The target is a HicB family antitoxin from a Bacteroidota toxin-antitoxin system. Its binding site spans several strands, the neighbouring loops and a helix bearing acidic and aromatic side chains.

Target sequence: METLRYKGFVGSIEAELKDNTLYGKVLGLDAKTMITYEGSTLSELKKDFQNGVDDYIAHCKEHNIPLHKSYSGNFNIRIPSDLHAKIAATAQSAGLSLNAFIKDTLSKAVM

Starting minibinder, 87 residues: MKLSREEIKKIMTKLLNQYQFSLMDILRYGEEKGLSKKVVERLFKKEYKKMLRVIDIIEKESGVDFSRARKRAKRDYKLALEMLKKQ

In silico complex, binder last:
């Protein structure tokens, strides 16, 4: 799935063929947060996406609204036991705790 | 002072973003105060109508076509209604 990425935000790419408009919304936000963007070209869409994210961050700072209000940073996942062993071994060989290795990997995936 | 066409378009983008955040803030406010969905919908419609009036004024004064801004305002209004229904 093609997505836009900026400052840890991930956004969709959608098309309105009736007027040749690209548009999208940021994904993975809580149920009360909406950030949308649009453009006539992919370049314009990317710029509007980045501006929208920057404006949202500024809005939250100005109004003392926490970013990603519903997210504590703690969550539960299920992974196959062999994957768990692989990431634990990889973290050990890198000199990192399992949590530090997962955090770094996830940070890179969403930047 | 007189603003260029590009400056007017940038201002419109900022206003549309603020309108979007106002809809988001209304969603949070409605939950905090226990407002009915009908009251929240009325607040959304009020914000939407206000944004349309702002678009009309700027279009008239600048001569810049803002039909896309109207479509975006409507799209965000419909999205806010969808988000309310999922609660």
């Amino acid at each position: 799935m093609e997505t836009l990425r900026y400052k840890g935000f991930v956004g969709s790419i959608e098309a309105e063929l009736k007027d040749n408009t690209l548009y999208g919304k940021v994904l993975g936000l809580d149920a009360k947060t909406m950030i949308t963007y649009e453009g006539s070209t992919l370049s314009e869409l990317k710029k509007d996406f980045q501006n929208g994210v920057d404006d949202y961050i500024a809005h939250c700072k100005e109004h003392n609204i926490p970013l990603h209000k519903s997210y504590s940073g703690n969550f539960n996942i299920r992974i196959p036991s062999d994957l768990h062993a692989k990431i634990a071994a990889t973290a050990q060989s890198a000199g990192l705790s399992l949590n530090a290795f997962i955090k770094d990997t996830l940070s890179k995936a969403v930047m | 002072m007189k603003l260029s066409r590009e400056e007017i378009k940038k201002i419109m983008t900022k206003l549309l973003n603020q309108y979007q955040f106002s809809l988001m803030d209304i969603l949070r406010y409605g939950e905090e105060k226990g407002l009915s969905k009908k009251v929240v919908e009325r607040l959304f419609k009020k914000e939407y109508k206000k944004m349309l009036r702002v678009i009309d004024i700027i279009e008239k004064e600048s001569g810049v076509d803002f039909s896309r801004a109207r479509k975006r305002a409507k799209r965000d209004y419909k999205l806010a209604l969808e988000m309310l229904k999922k609660q």

All structures and binding outcomes here are computed, not measured. In the starting design, the binder's first helix lays F21 against target D55, Y56 and H59, and M24 against target T33, M34 and Y56. Its third helix pairs basic side chains with target D19, E38 and D48. Each variant makes substitutions in the baseline, the best binder so far, and is compared with it.

Q20Y with L79Y may render the binder less potent than the starting design, the prediction suggests. Binder Q20 hydrogen-bonds to target T36, and both original side chains rest on target M34. Two tyrosines may be too bulky here, but the variant has no reliable pose to confirm this.

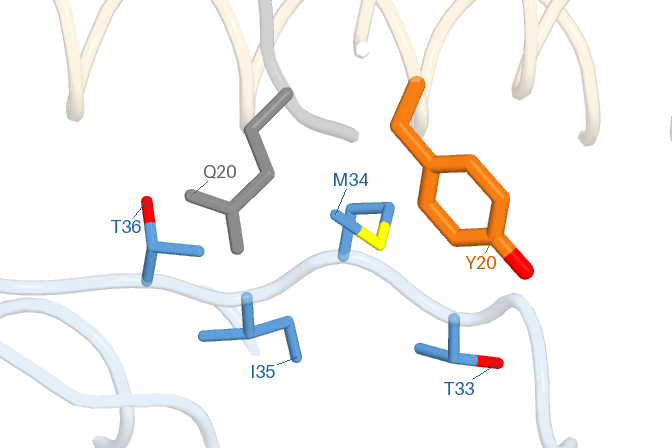
Q20Y beside target M34, I35 and T36, with the old side chain gray, the new one orange and target residues blue. Each close-up shows one of several predicted models, with close polar atoms joined by dashes; a bond that most other predictions lack is treated as absent in the text.

The binder is changed by L23A, E31F and D76N, and what follows is a large predicted enhancement of binding. A23 only grazes target M34, F31 gives up a salt bridge to target K32, and N76 keeps the hydrogen bond to target T36. These local changes do not explain the gain, which may come from binder R28 newly engaging target D30, T33 and Y56. This variant becomes the baseline.

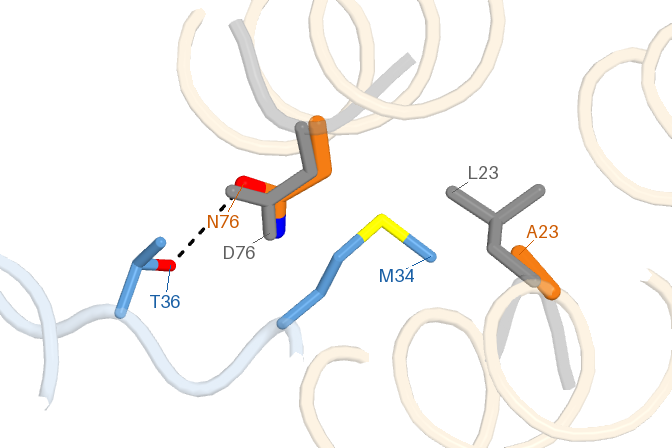
D76N and L23A with target M34 and T36.

What N17R and Q20A produce is tighter predicted binding. Where N17 reaches only target D55, R17 forms salt bridges with both D48 and D55 and lies against G52. It also hydrogen-bonds to the backbone of target T36, a contact that position 20 surrenders. A long, positive side chain appears to suit this acidic helix, though the pair shares the credit. Both are carried forward.

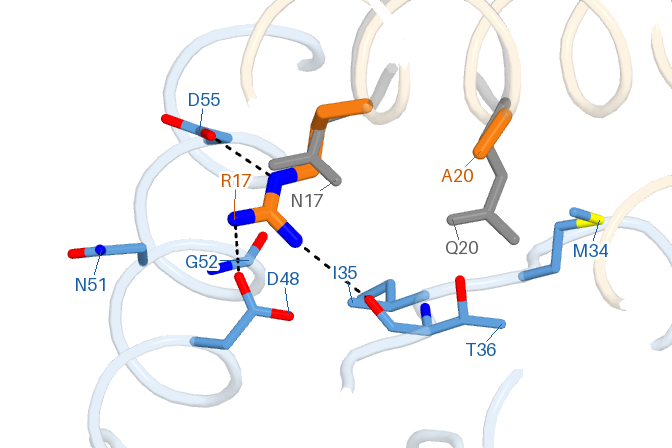
N17R and Q20A with target M34, T36, D48, G52 and D55.

F21L, R72E and N76F are predicted to render the binder far less potent. They remove the ring lying on the target helix, reverse a charge paired with target D48, and take away a hydrogen-bond partner of target T36. Any of these could matter, and the variant cannot be placed with confidence.

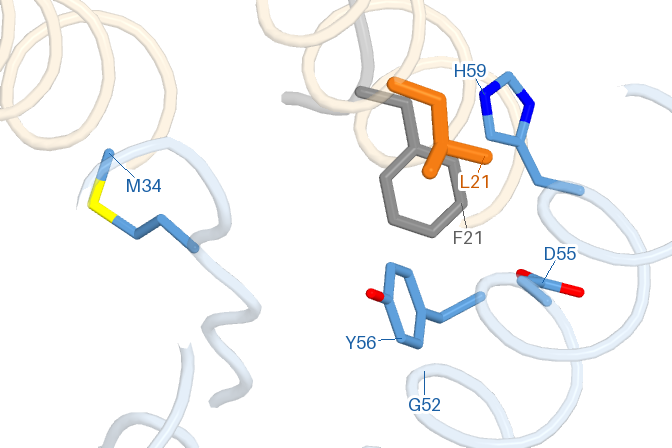
F21L with target D55, Y56 and H59.

After F31D and N76D, what follows for modelled binding is enhancement. D31 restores the salt bridge to target K32, which F31 hardly reaches. D76 keeps the hydrogen bond to target T36 and adds packing on M34, while binder Q87 gains a bond to the backbone of target A31. Pairing an acid with the lysine plausibly helps, and both substitutions join the baseline.

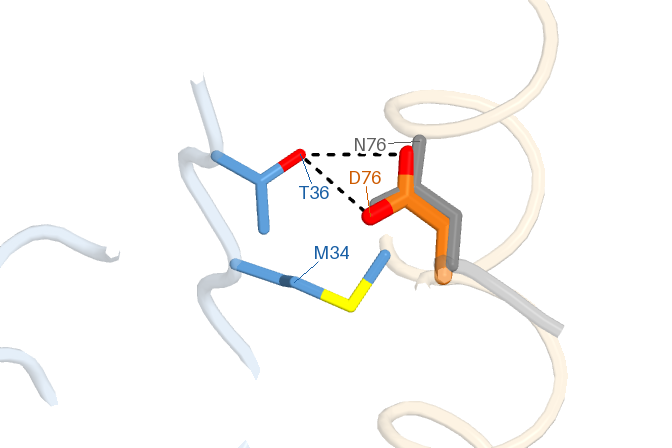
N76D with target M34 and T36.

T13A and A69S produce essentially unaltered predicted binding. T13 only brushes target D48, and neither A13 nor either residue at position 69 holds a lasting contact, which may explain the tolerance. Binder D31 loses its salt bridge without evident cost. The baseline stays.

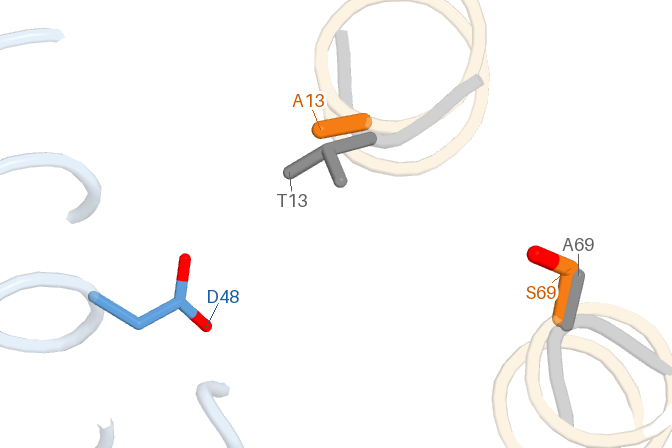
T13A and A69S with target D48.

R68K with Q87L is expected to leave the binder about equally potent. K68 preserves arginine's charge and its hydrogen bond to target S40. L87 loses the bonds to target A31 and K32, suggesting that these contacts at the binder's tip add little. Neither substitution is kept.

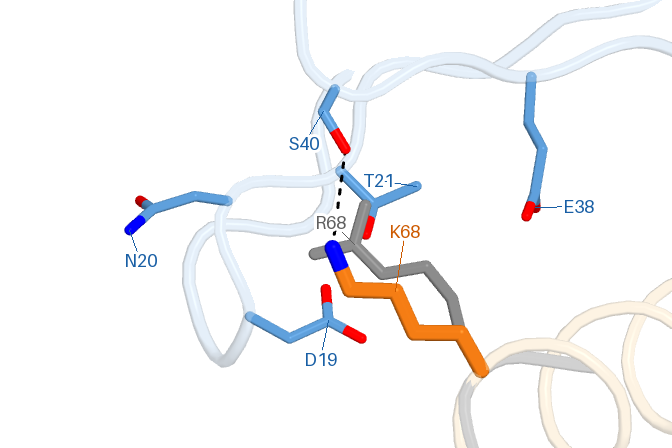
R68K with target D19, E38 and S40.

The baseline is changed by M24I, L27V and D76M, and severe impairment of binding is predicted. Beforehand, M24 and L27 lie along the target loop from K32 to M34, and D76 bonds to target T36. Side chains that branch near the backbone may fit that loop poorly, and methionine lacks aspartate's polar tip, but no dependable pose is available to check.

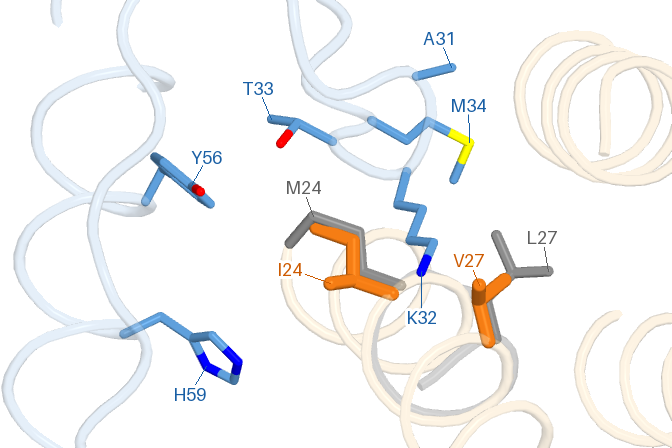
M24I and L27V with target K32, T33, M34 and Y56.

What F21R and R28Y produce is much weaker computed binding. R21 retains packing on target H59 but loses D55 and Y56. Y28 hydrogen-bonds to target D30 and T33, yet lacks arginine's salt bridge to D30 and its contact with target I65. Lost ring packing and lost charge pairing may both contribute.

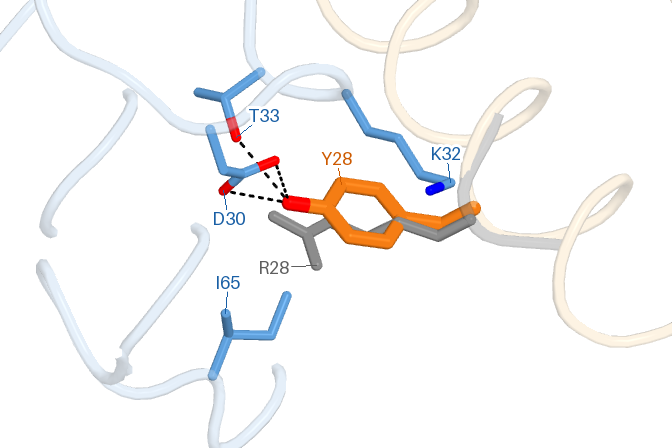
R28Y with target D30, K32, T33 and I65.

K10E, L43M and F66L may leave the binder as potent as the baseline, by prediction. None of these positions, in the first helix, second helix and a loop respectively, touches the target consistently before or after. They are not carried forward.

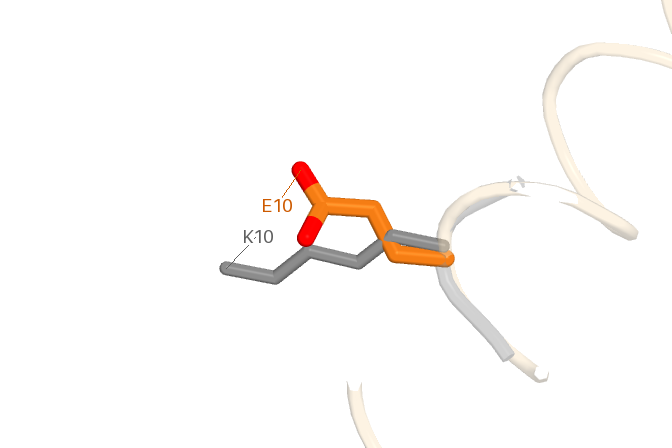
K10E, with no target residue near enough to draw.

From D25A, L43M and M51N follows a predicted impairment of binding. A25 cannot make aspartate's hydrogen bond to target H59, which is one plausible cause. The other two positions make no stable target contact, although a polar residue at 51 could unsettle the binder's own fold.

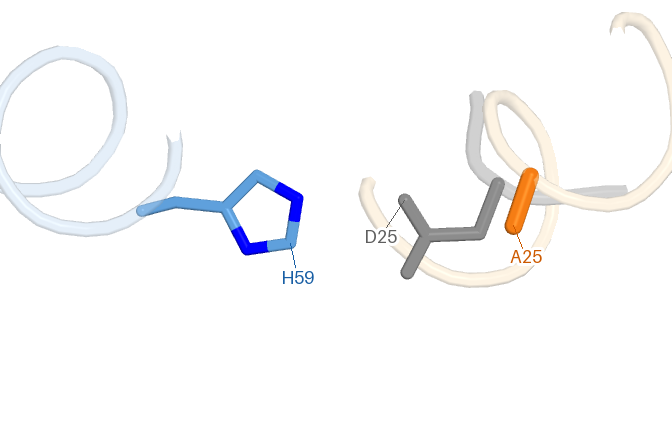
D25A with target H59.

F21Y and R68K produce far weaker modelled binding. K68 again holds target S40, so suspicion falls on the tyrosine. Y21 hydrogen-bonds to the backbone of target D55 and Y56 but leaves H59. Binder D25 also loses target H59, and binder M24 loses target Y56. One added hydroxyl seems enough to disturb this whole patch.

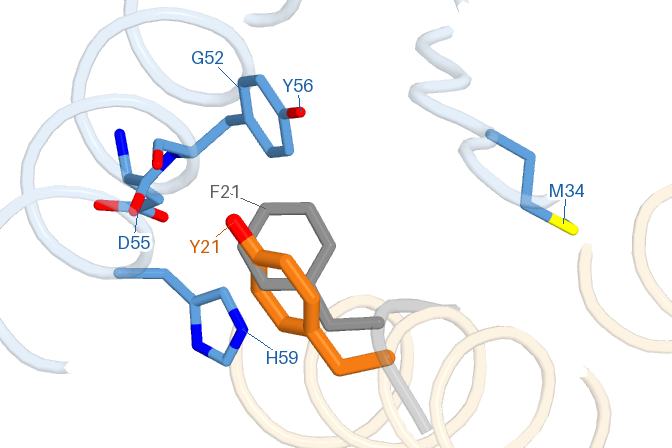
F21Y with target D55, Y56 and H59.

R28N with R68E is predicted to make the binder much less potent. The short N28 still meets target K32 but no longer reaches D30, T33 or I65. E68 loses the hydrogen bond to target S40 and brings a negative charge near target E38, where repulsion is plausible.

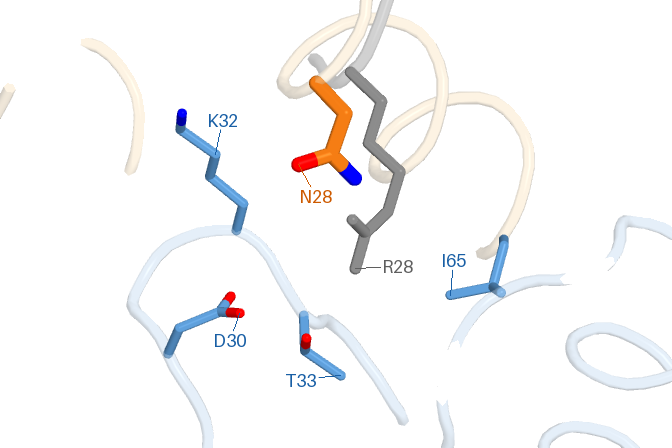
R28N with target D30, K32, T33 and I65.

The binder receives L27I, R68A and L79M, and what follows is a large computed impairment. I27 still leans on target K32, A68 cannot bond to target S40, and M79 trades target K25 and M34 for Y23. Binder D76 also slips off target M34, so poorer coverage of that methionine may be part of the cost.

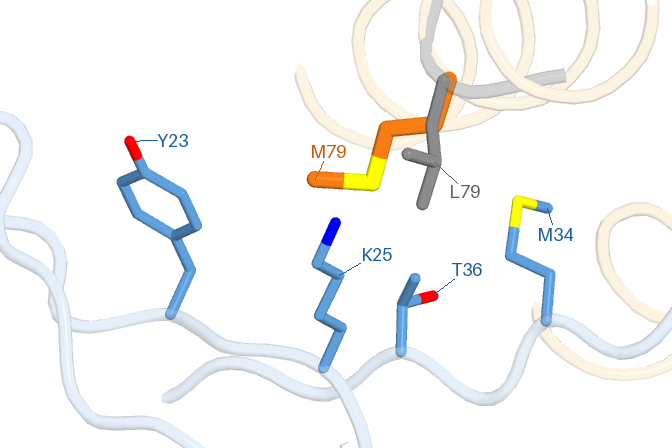
L79M with target Y23, K25 and M34.

What R17H and F21S produce is much weaker predicted binding. Histidine is shorter than arginine and mostly neutral, so it is unlikely to bridge target D48 and D55. Serine offers little surface to target Y56 and H59. This reading rests on the old contacts, because the new arrangement is uncertain.

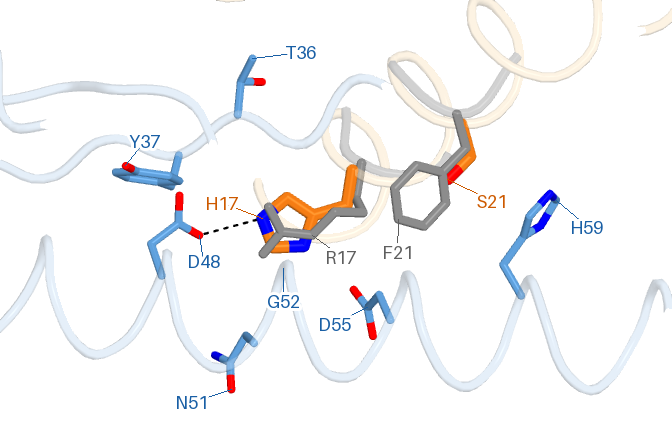
R17H and F21S with target T36, D48, D55 and H59.

F21H and A23K are expected to render the binder far less potent. H21 keeps contact with target D55 and H59 but loses Y56, while K23 adds packing on target M34. A smaller, more polar ring may be a poor stand-in for phenylalanine, and a charge beside methionine may also be unwelcome.

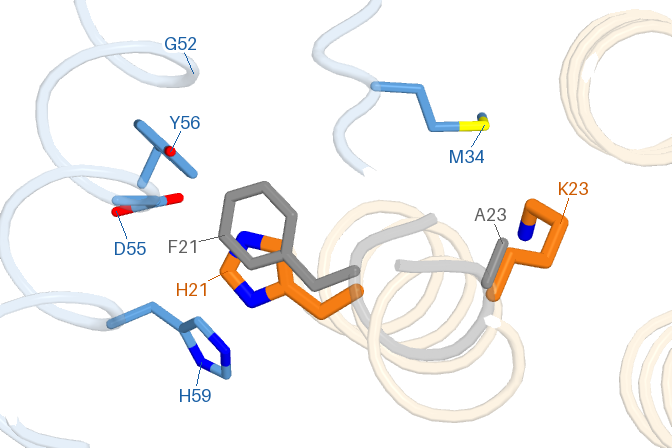
F21H and A23K with target M34, D55, Y56 and H59.

With R75I and D76E, what follows for predicted binding is strong impairment. I75 gives up both the salt bridge to target E38 and the packing on target Y23. E76 still bonds to target T36 but leaves M34, and binder R28 loses target D30 and T33. The disturbance thus appears to spread across both contact helices.

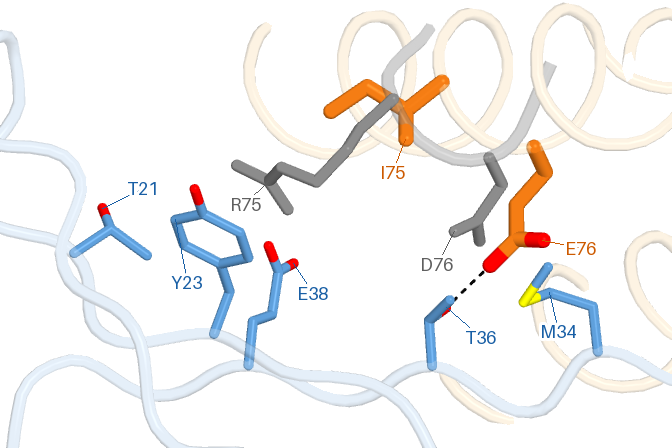
D76E and R75I with target Y23, M34, T36 and E38.

The best design overall carries N17R, Q20A, L23A and E31D, with position 76 back at its original aspartate. It is predicted to bind far better than the start, through a confidently modelled interface.

Final sequence: MKLSREEIKKIMTKLLRQYAFSAMDILRYGDEKGLSKKVVERLFKKEYKKMLRVIDIIEKESGVDFSRARKRAKRDYKLALEMLKKQ

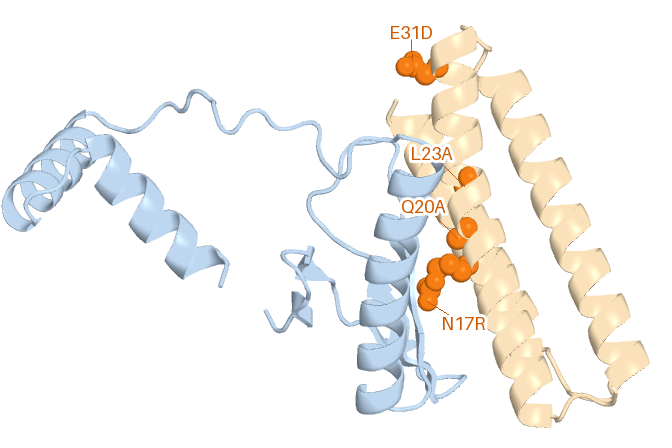
The final complex, with the target pale blue, the binder pale orange and side chains that differ from the start as orange spheres.

On the binder's first helix, the predictions favor arginine at 17 to span target D48 and D55, phenylalanine at 21 against target Y56 and H59, and arginine at 28 to reach target D30 and T33. Around these, they favor small residues at 20 and 23, nonpolar M24 and L27 along the target loop, and aspartates at 25 and 31 facing target H59 and K32.

On the third helix, they favor positive side chains at 68, 71, 72 and 75 toward target S40, D19, D48 and E38 respectively, aspartate at 76 for target T36, and nonpolar L79 and M83 over target M34. They disfavor replacing binder F21, even with another ring, stripping or reversing the positive charges at the interface, and enlarging position 76. Because the substitutions come in groups, each preference at a single position remains an inference.